The target was a type II toxin-antitoxin system RelE/ParE family toxin from Pseudomonadota.

Target sequence: MESKHSWPVIWTPRAHAEYLSAVRYIAAERPAIAIEQGNLVRQAAGGLADYPRVGRPGRRRGTRELVVPGTPLIVVYRIQEQEARQIQIIRFLHGAQ

Starting binder: NEEEEDEEGRLTQEEIDEEMNEIADLSLGWYKKFGGKSKKAKKEILEMFDFILETAEQTGQKPKKIVKKLRKKFGKKLNQ

Backbone model:
Amino acid sequence: MESKHSWPVIWTPRAHAEYLSAVRYIAAERPAIAIEQGNLVRQAAGGLADYPRVGRPGRRRGTRELVVPGTPLIVVYRIQEQEARQIQIIRFLHGAQ
Amino acid sequence: NEEEEDEEGRLTQEEIDEEMNEIADLSLGWYKKFGGKSKKAKKEILEMFDFILETAEQTGQKPKKIVKKLRKKFGKKLNQ
Repeated sequence: MESKHSWPVIWTPRAHAEYLSAVRYIAAERPAIAIEQGNLVRQAAGGLADYPRVGRPGRRRGTRELVVPGTPLIVVYRIQEQEARQIQIIRFLHGAQ
Repeated sequence: NEEEEDEEGRLTQEEIDEEMNEIADLSLGWYKKFGGKSKKAKKEILEMFDFILETAEQTGQKPKKIVKKLRKKFGKKLNQ
């Protein structure tokens, strides 16, 4: 059976900018790590399409936080069910948050 | 409101091109210095850039100029 219940995963402009900044920052000293972790983020964010509640409840009401496995990177997102059924990645944090 | 917070920090097209170009230069510089250590390394670089381009389009930005540049840099530099 092929699922039709996958959630579209959408990045806000802010989160996209933060992701680019994080990858650039890592790449300045360790390009191999930047590539590896940039792709781990891709995989983790993609997984939200099928498992939207895998992240822990976030500090802000209505948000969730997914720690990208094996990295210090955190995807902050919200599950939007009204108007557009989608996962919105709203922040991208580097470091312990 | 939430929509205004989501737009905060939006990059212009030129700023996105600059960020992607710098990431590309750093990635290609590393790959070239180590003699293209593996087809896996090249694949991972390209996968990361495909993802970056896809997410840029989600924000309404059209990074076509940088796509052409990335293909030229990765293909030419990786094969030389």

All structures and binding outcomes here were computed, and none was measured.

The first step was I23V+E44Y+A56D. Binder Ile23 had rested against the target's Val23 and Arg24, while Glu44 and Ala56 made backbone hydrogen bonds to its Asn39 and His16. Predicted binding worsened greatly against the starting baseline. No reliable complex emerged, so the cause was unclear.

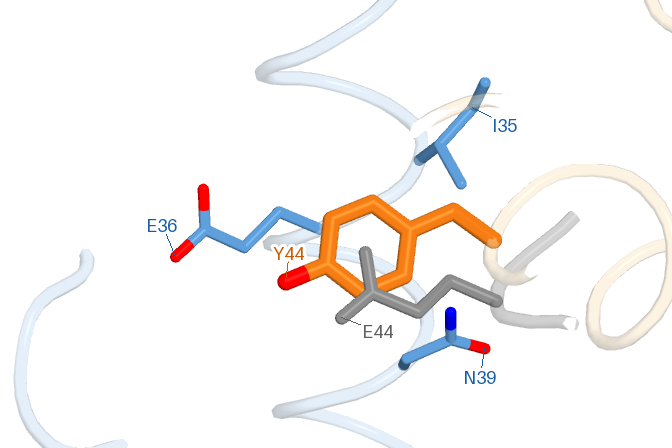
E44Y beside target Ile35, Glu36 and Asn39, with the old side chain gray, the new one orange and target residues blue. Here and below, any dashes link polar atoms that lie close in one sampled model; a bond that most other predictions lack is treated as absent in the text.

Next came E2A+L26V+Q58F. Binder Glu2 had paired with target Arg78, Leu26 touched target Ala27, and Gln58 hydrogen-bonded to the backbone of target Val9 and Trp11. Predicted affinity fell far below the baseline. The placement was uncertain, but phenylalanine cannot reproduce glutamine's hydrogen bonds, which may have mattered.

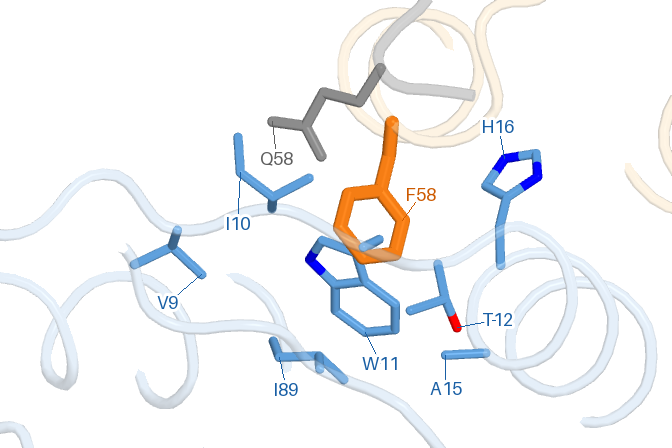
Q58F near target Val9, Ile10 and Trp11.

E2V+E8F+Q58L changed binder Glu2 and Gln58 again, along with Glu8, which formed a salt bridge to target Arg14. The modelled grip was much looser than the baseline's. The binder shifted: Phe8 met target Thr12 and Gln88, Leu58 only grazed the target's strand, and Val2 had no stable partner. Losing charge pairs and hydrogen bonds together was probably costly.

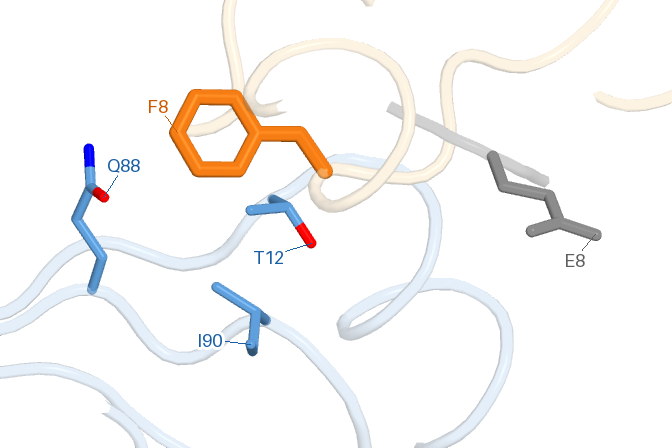
E8F with target Thr12, Gln88 and Ile90.

In D6E+I23M+S27V, binder Asp6 had contacted target Thr12, Arg14 and Arg78, Ile23 lay on target Val23 and Arg24, and Ser27 brushed target Ile35. Computed binding worsened sharply. Met23 additionally reached target Leu20, but Glu6 and Val27 made no lasting contact, and the salt bridges from binder Glu2, Glu5 and Glu8 disappeared. Disengagement of the first helix likely outweighed the added packing.

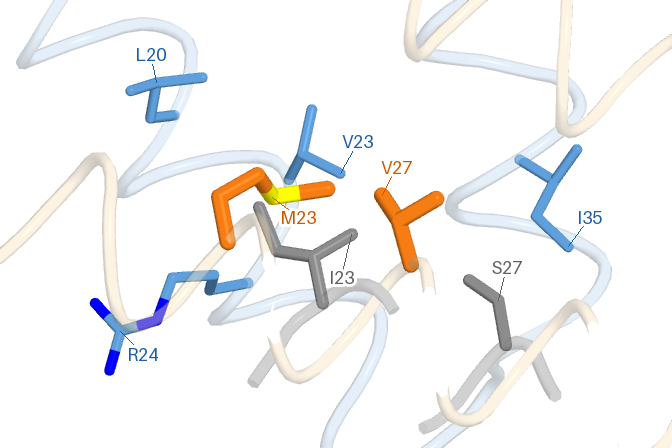
I23M+S27V among target Leu20, Val23, Arg24 and Ile35.

E19Y+E22Y+E47N replaced binder Glu19, which skimmed target Leu20, Ser21 and Arg24; Glu22, which lay against that arginine; and Glu47, which paired with target Arg42. Expected affinity dropped far below the baseline. No dependable pose was found, though removing so much negative charge near arginines was a plausible cause.

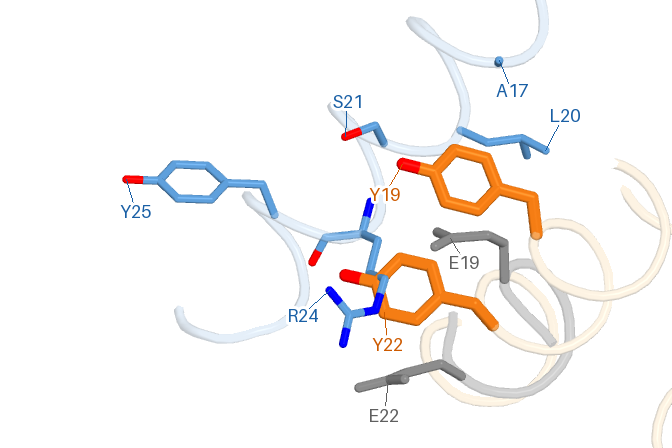
E19Y+E22Y near target Leu20, Ser21 and Arg24.

E2K+T55H+T59Y reversed the charge facing target Arg78 and enlarged binder Thr55 and Thr59, which sat against target Trp11, Pro13 and His16, with Thr55 hydrogen-bonded to the histidine. The binder was predicted to hold far more loosely. Its position was unresolved; charge repulsion or crowding by the rings could have been responsible.

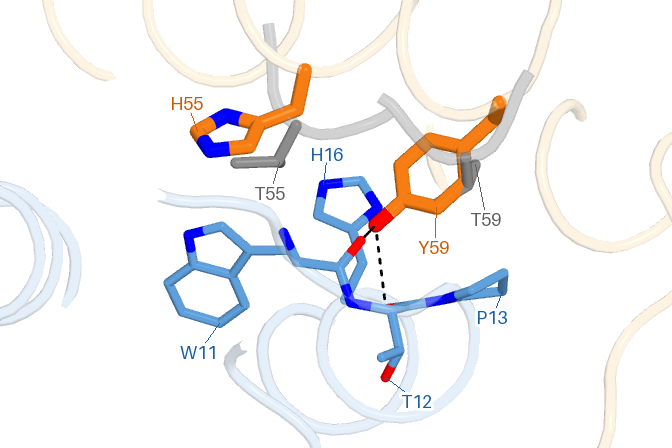
T55H+T59Y with target Trp11, Pro13 and His16.

I23D+S27W+M48I altered binder Ile23, next to target Val23, and Ser27 and Met48, both by target Ile35. Met48 also touched target Gly38 and Asn39. Predicted binding deteriorated greatly, with no trustworthy complex. Charge and extra bulk may both have suited this largely nonpolar surface poorly.

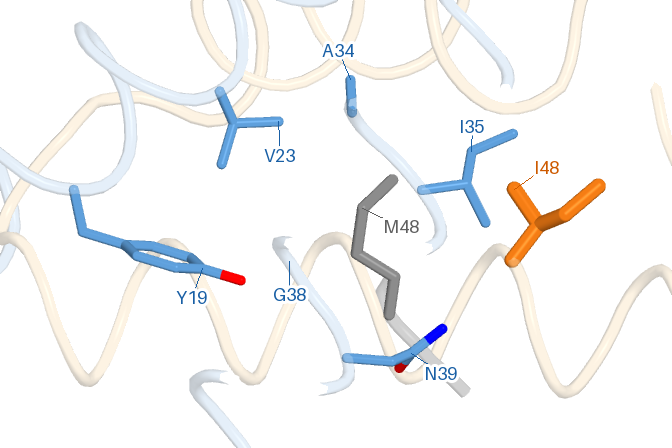
M48I near target Ile35, Gly38 and Asn39.

In E7K+E22K+F51M, binder Glu7 had grazed target Pro13, Glu22 adjoined target Arg24, and Phe51 nestled against target Trp11, Tyr19 and Arg42. Computed affinity was far below the baseline's. The model could not place the binder reliably. Lost aromatic packing and a lysine facing arginine were both possible explanations.

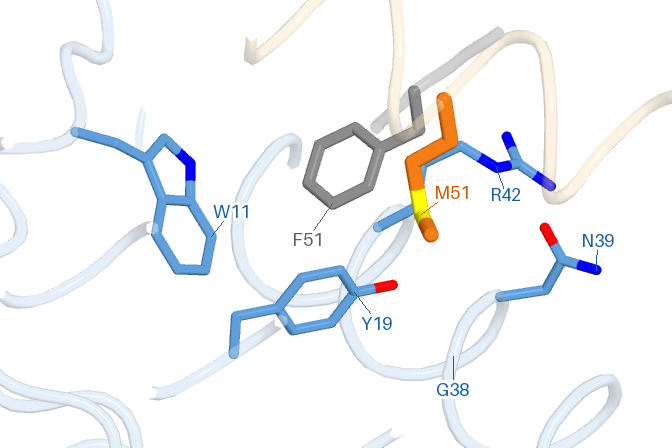
F51M with target Trp11, Tyr19 and Arg42.

E44W+I52Y+A56Q put larger side chains at binder Glu44, by target Asn39; Ile52, against target Tyr19 and Leu20; and Ala56, by target His16. The expected grip loosened greatly. No convincing pose resulted, perhaps because the third helix lay too close to the target to accommodate the bulk.

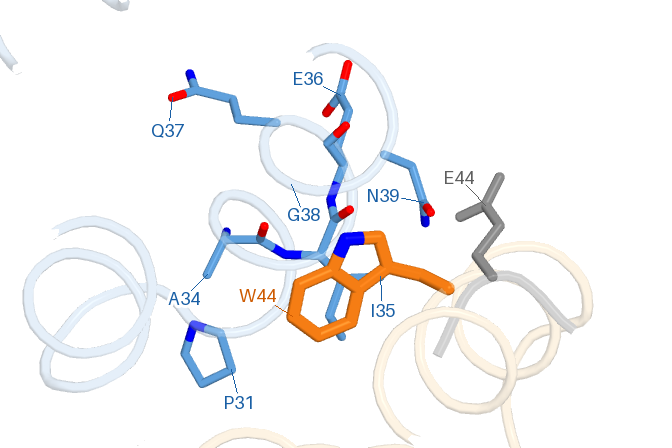
E44W near target Ile35, Glu36 and Asn39.

D6E+E22I+E47L lengthened binder Asp6, the partner of target Thr12, Arg14 and Arg78, and removed the acids beside target Arg24 and Arg42. Modelled binding became much worse. Ile22 and Leu47 still leaned on those arginines, but Glu6 only brushed Arg14, and the binder's N-terminal salt bridges vanished again. Both D6E variants shared this loss, suggesting that the longer side chain unsettled the region.

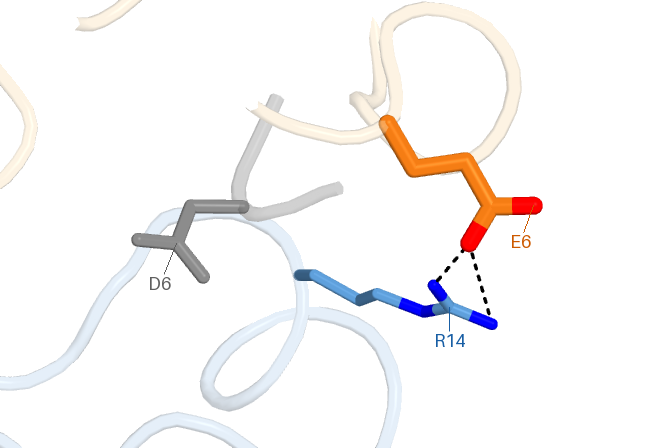
D6E beside target Arg14.

E19D+E44M+I52D changed binder Glu19, loosely against target Leu20, Ser21 and Arg24; Glu44, by target Asn39; and Ile52, on target Tyr19 and Leu20. Predicted affinity diminished steeply. The complex was too uncertain to read, but burying an aspartate against nonpolar side chains would usually be unfavorable.

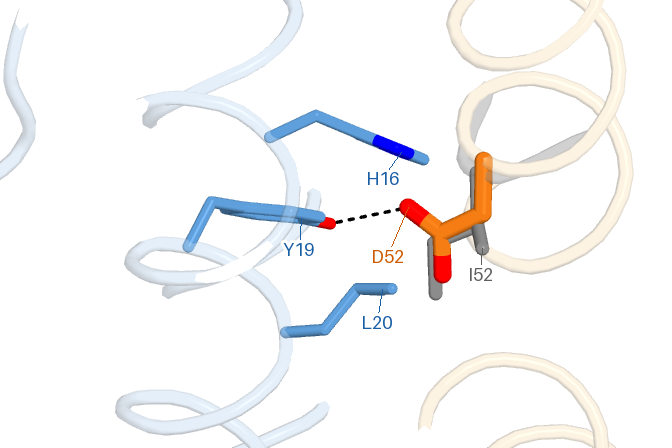
I52D with target His16, Tyr19 and Leu20.

E2Q+E22D+E44Y altered the binder glutamates facing target Arg78, Arg24 and Asn39. The computed hold was far weaker than the baseline's. With no credible pose, contacts offered no explanation, although every variant with an aromatic residue at binder position 44 had fared similarly.

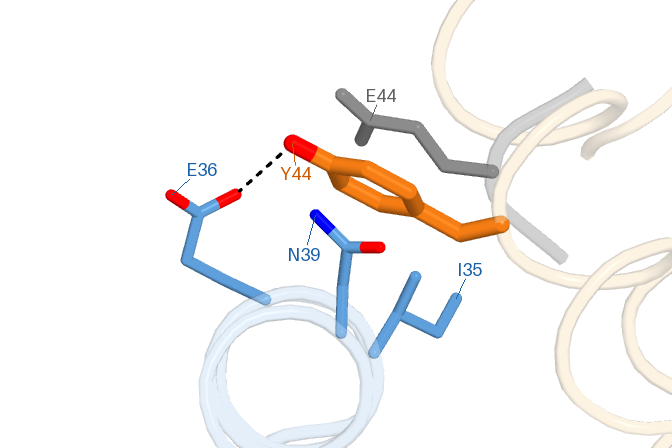
E44Y near target Ile35, Glu36 and Asn39.

In T12S+I16V+M48F, binder Thr12 had no regular partner, Ile16 skimmed target His16, and Met48 lay on target Ile35 and Gly38. Predicted binding held about level, and the baseline stayed. The binder adopted a different pose, with Ser12 grazing target Val9, Val16 on target Trp11 and Phe48 disengaged. The tie therefore said little about phenylalanine's fit at the original site.

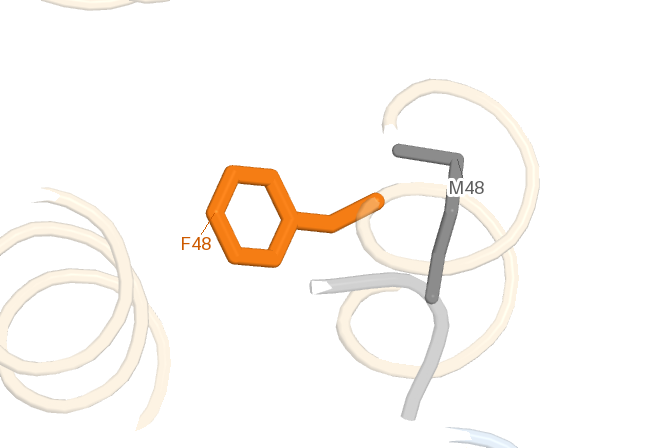
M48F on the binder.

E5R+E19I+E47G replaced binder Glu5 and Glu47, salt-bridged to target Arg60 and Arg42, and the lightly engaged Glu19. Expected affinity was roughly retained, so the baseline stood. Arg5 found no steady partner and Gly47 made only faint contact, while Ile19 settled against target Leu20 and Arg24. Either those bridges were dispensable or the new packing offset their loss.

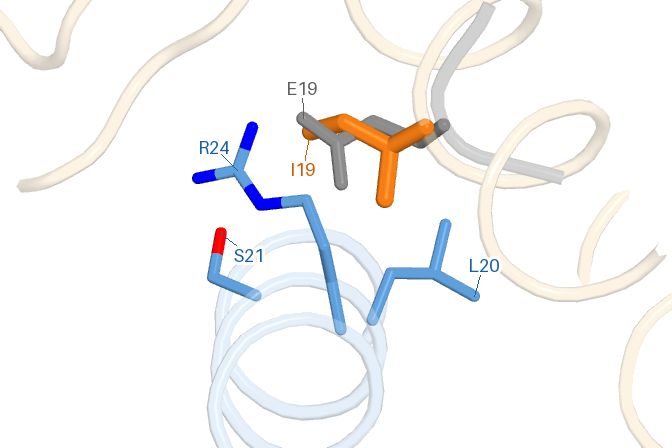
E19I with target Leu20, Ser21 and Arg24.

I16A+E47K+M48F changed binder Ile16, near target His16; Glu47, paired with target Arg42; and Met48, on target Ile35. The modelled grip was much looser than the baseline's. As in the earlier M48F variant, the pose changed and Phe48 lost contact. Ala16 met target Trp11, and Lys47 was unengaged. Phenylalanine may have displaced the binder, but the contacts did not explain why the two variants fared differently.

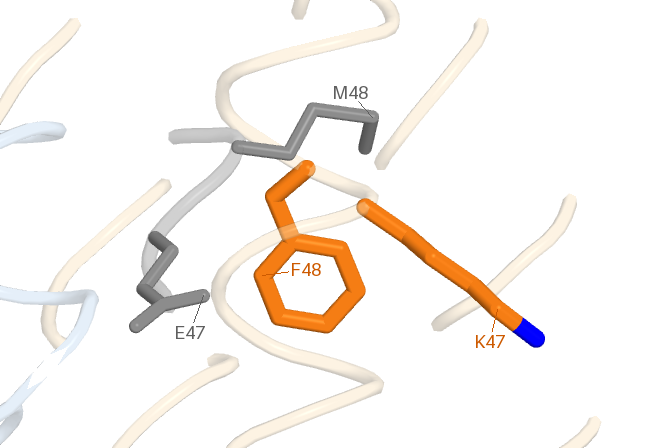
E47K+M48F on the binder.

E2D+I16T+E19N shortened binder Glu2, the partner of target Arg78, and changed Ile16 and Glu19, which only brushed the target's helix. Predicted binding improved, and this became the baseline. Asp2 stayed against Arg78, Thr16 grazed target Leu20, and Asn19 hydrogen-bonded to target Arg24. That bond may have helped, though no change was tested alone.

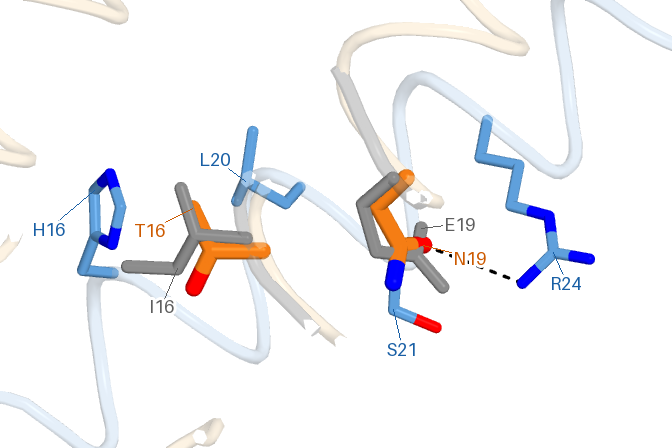
I16T+E19N near target His16, Leu20 and Arg24.

D6N+N19Q+L26Y followed on that background. Binder Asp6 had contacted target Thr12, Arg14 and Arg78, Asn19 bonded to target Arg24, and Leu26 touched target Ala27. Computed affinity rose over the baseline, and all three changes were carried forward. Asn6 gave up the Arg78 salt bridge but kept the Thr12 contact and the backbone hydrogen bond to Arg14. Gln19 lay along Arg24, and Tyr26 covered target Ala27 and Ala28. The broader packing plausibly helped, and size seemed to matter more than charge at position 6.

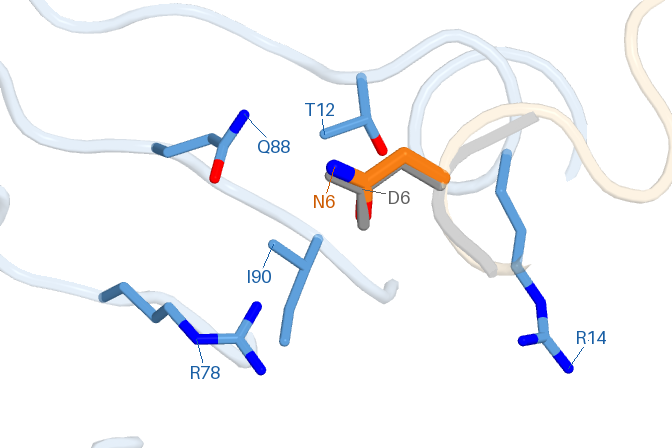
D6N with target Thr12, Arg14 and Arg78.

T16A+S27V+E44Q changed binder Thr16, lightly against target His16 and Leu20; Ser27, now resting on target Ile35; and Glu44, by target Asn39. The binder was predicted to grip far more loosely than the baseline. Gln44 kept the backbone hydrogen bond, but Ala16 and Val27 lacked stable contacts. Despite new packing against target Leu20 and Val23, binder Asp2 and Glu5 lost their salt bridges and Asn6 left target Thr12. As in the earlier S27V variant, the first helix loosened, perhaps through a small repositioning.

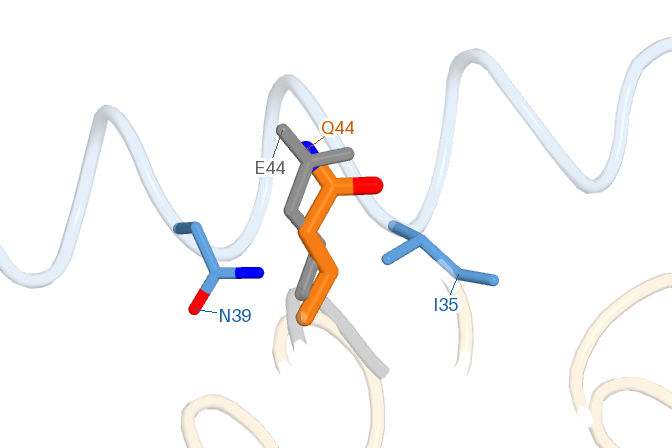
E44Q beside target Ile35 and Asn39.

The best design overall carried E2D+D6N+I16T+E19Q+L26Y. It was predicted to bind better than the start, with a confidently modelled interface.

Final binder: NDEEENEEGRLTQEETDEQMNEIADYSLGWYKKFGGKSKKAKKEILEMFDFILETAEQTGQKPKKIVKKLRKKFGKKLNQ

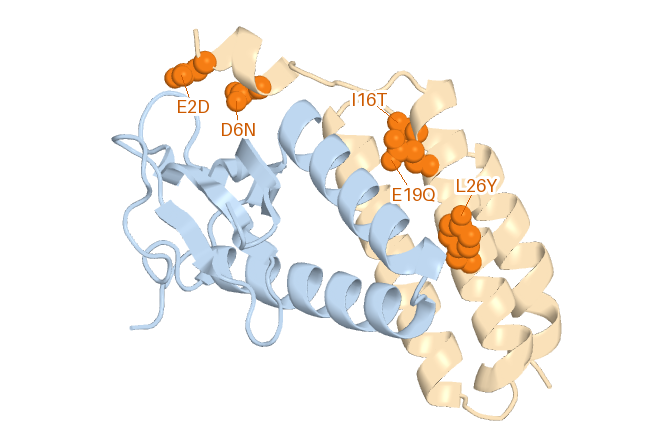
The final complex, with the target pale blue, the binder pale orange and the changed side chains as orange spheres.

The predictions favored a nonpolar core along the target's helices: binder Phe51 against Trp11 and Tyr19, Ile52 against Tyr19 and Leu20, Ile23 against Val23, and Trp30, Ile45 and Met48 around Ile35. Binder Tyr26 extended this over the target's Ala27 and Ala28. They also favored compact threonines at binder positions 55 and 59 by target His16, and glutamine at 58 to bond with the target's strand backbone.

Around the core, the favored design had binder acids at 2, 5, 8, 22 and 47 facing target Arg78, Arg60, Arg14, Arg24 and Arg42, although those at 5 and 47 were replaced once with little predicted cost. Binder position 6 suited aspartate or asparagine, and both improvements had an amide at 19, beside target Arg24.

The predictions argued against glutamate at binder position 6, valine at 27, aspartate at 23 or 52, and large rings at 44, 48, 55, 58 or 59. Because every step combined changes, these preferences remained inferences.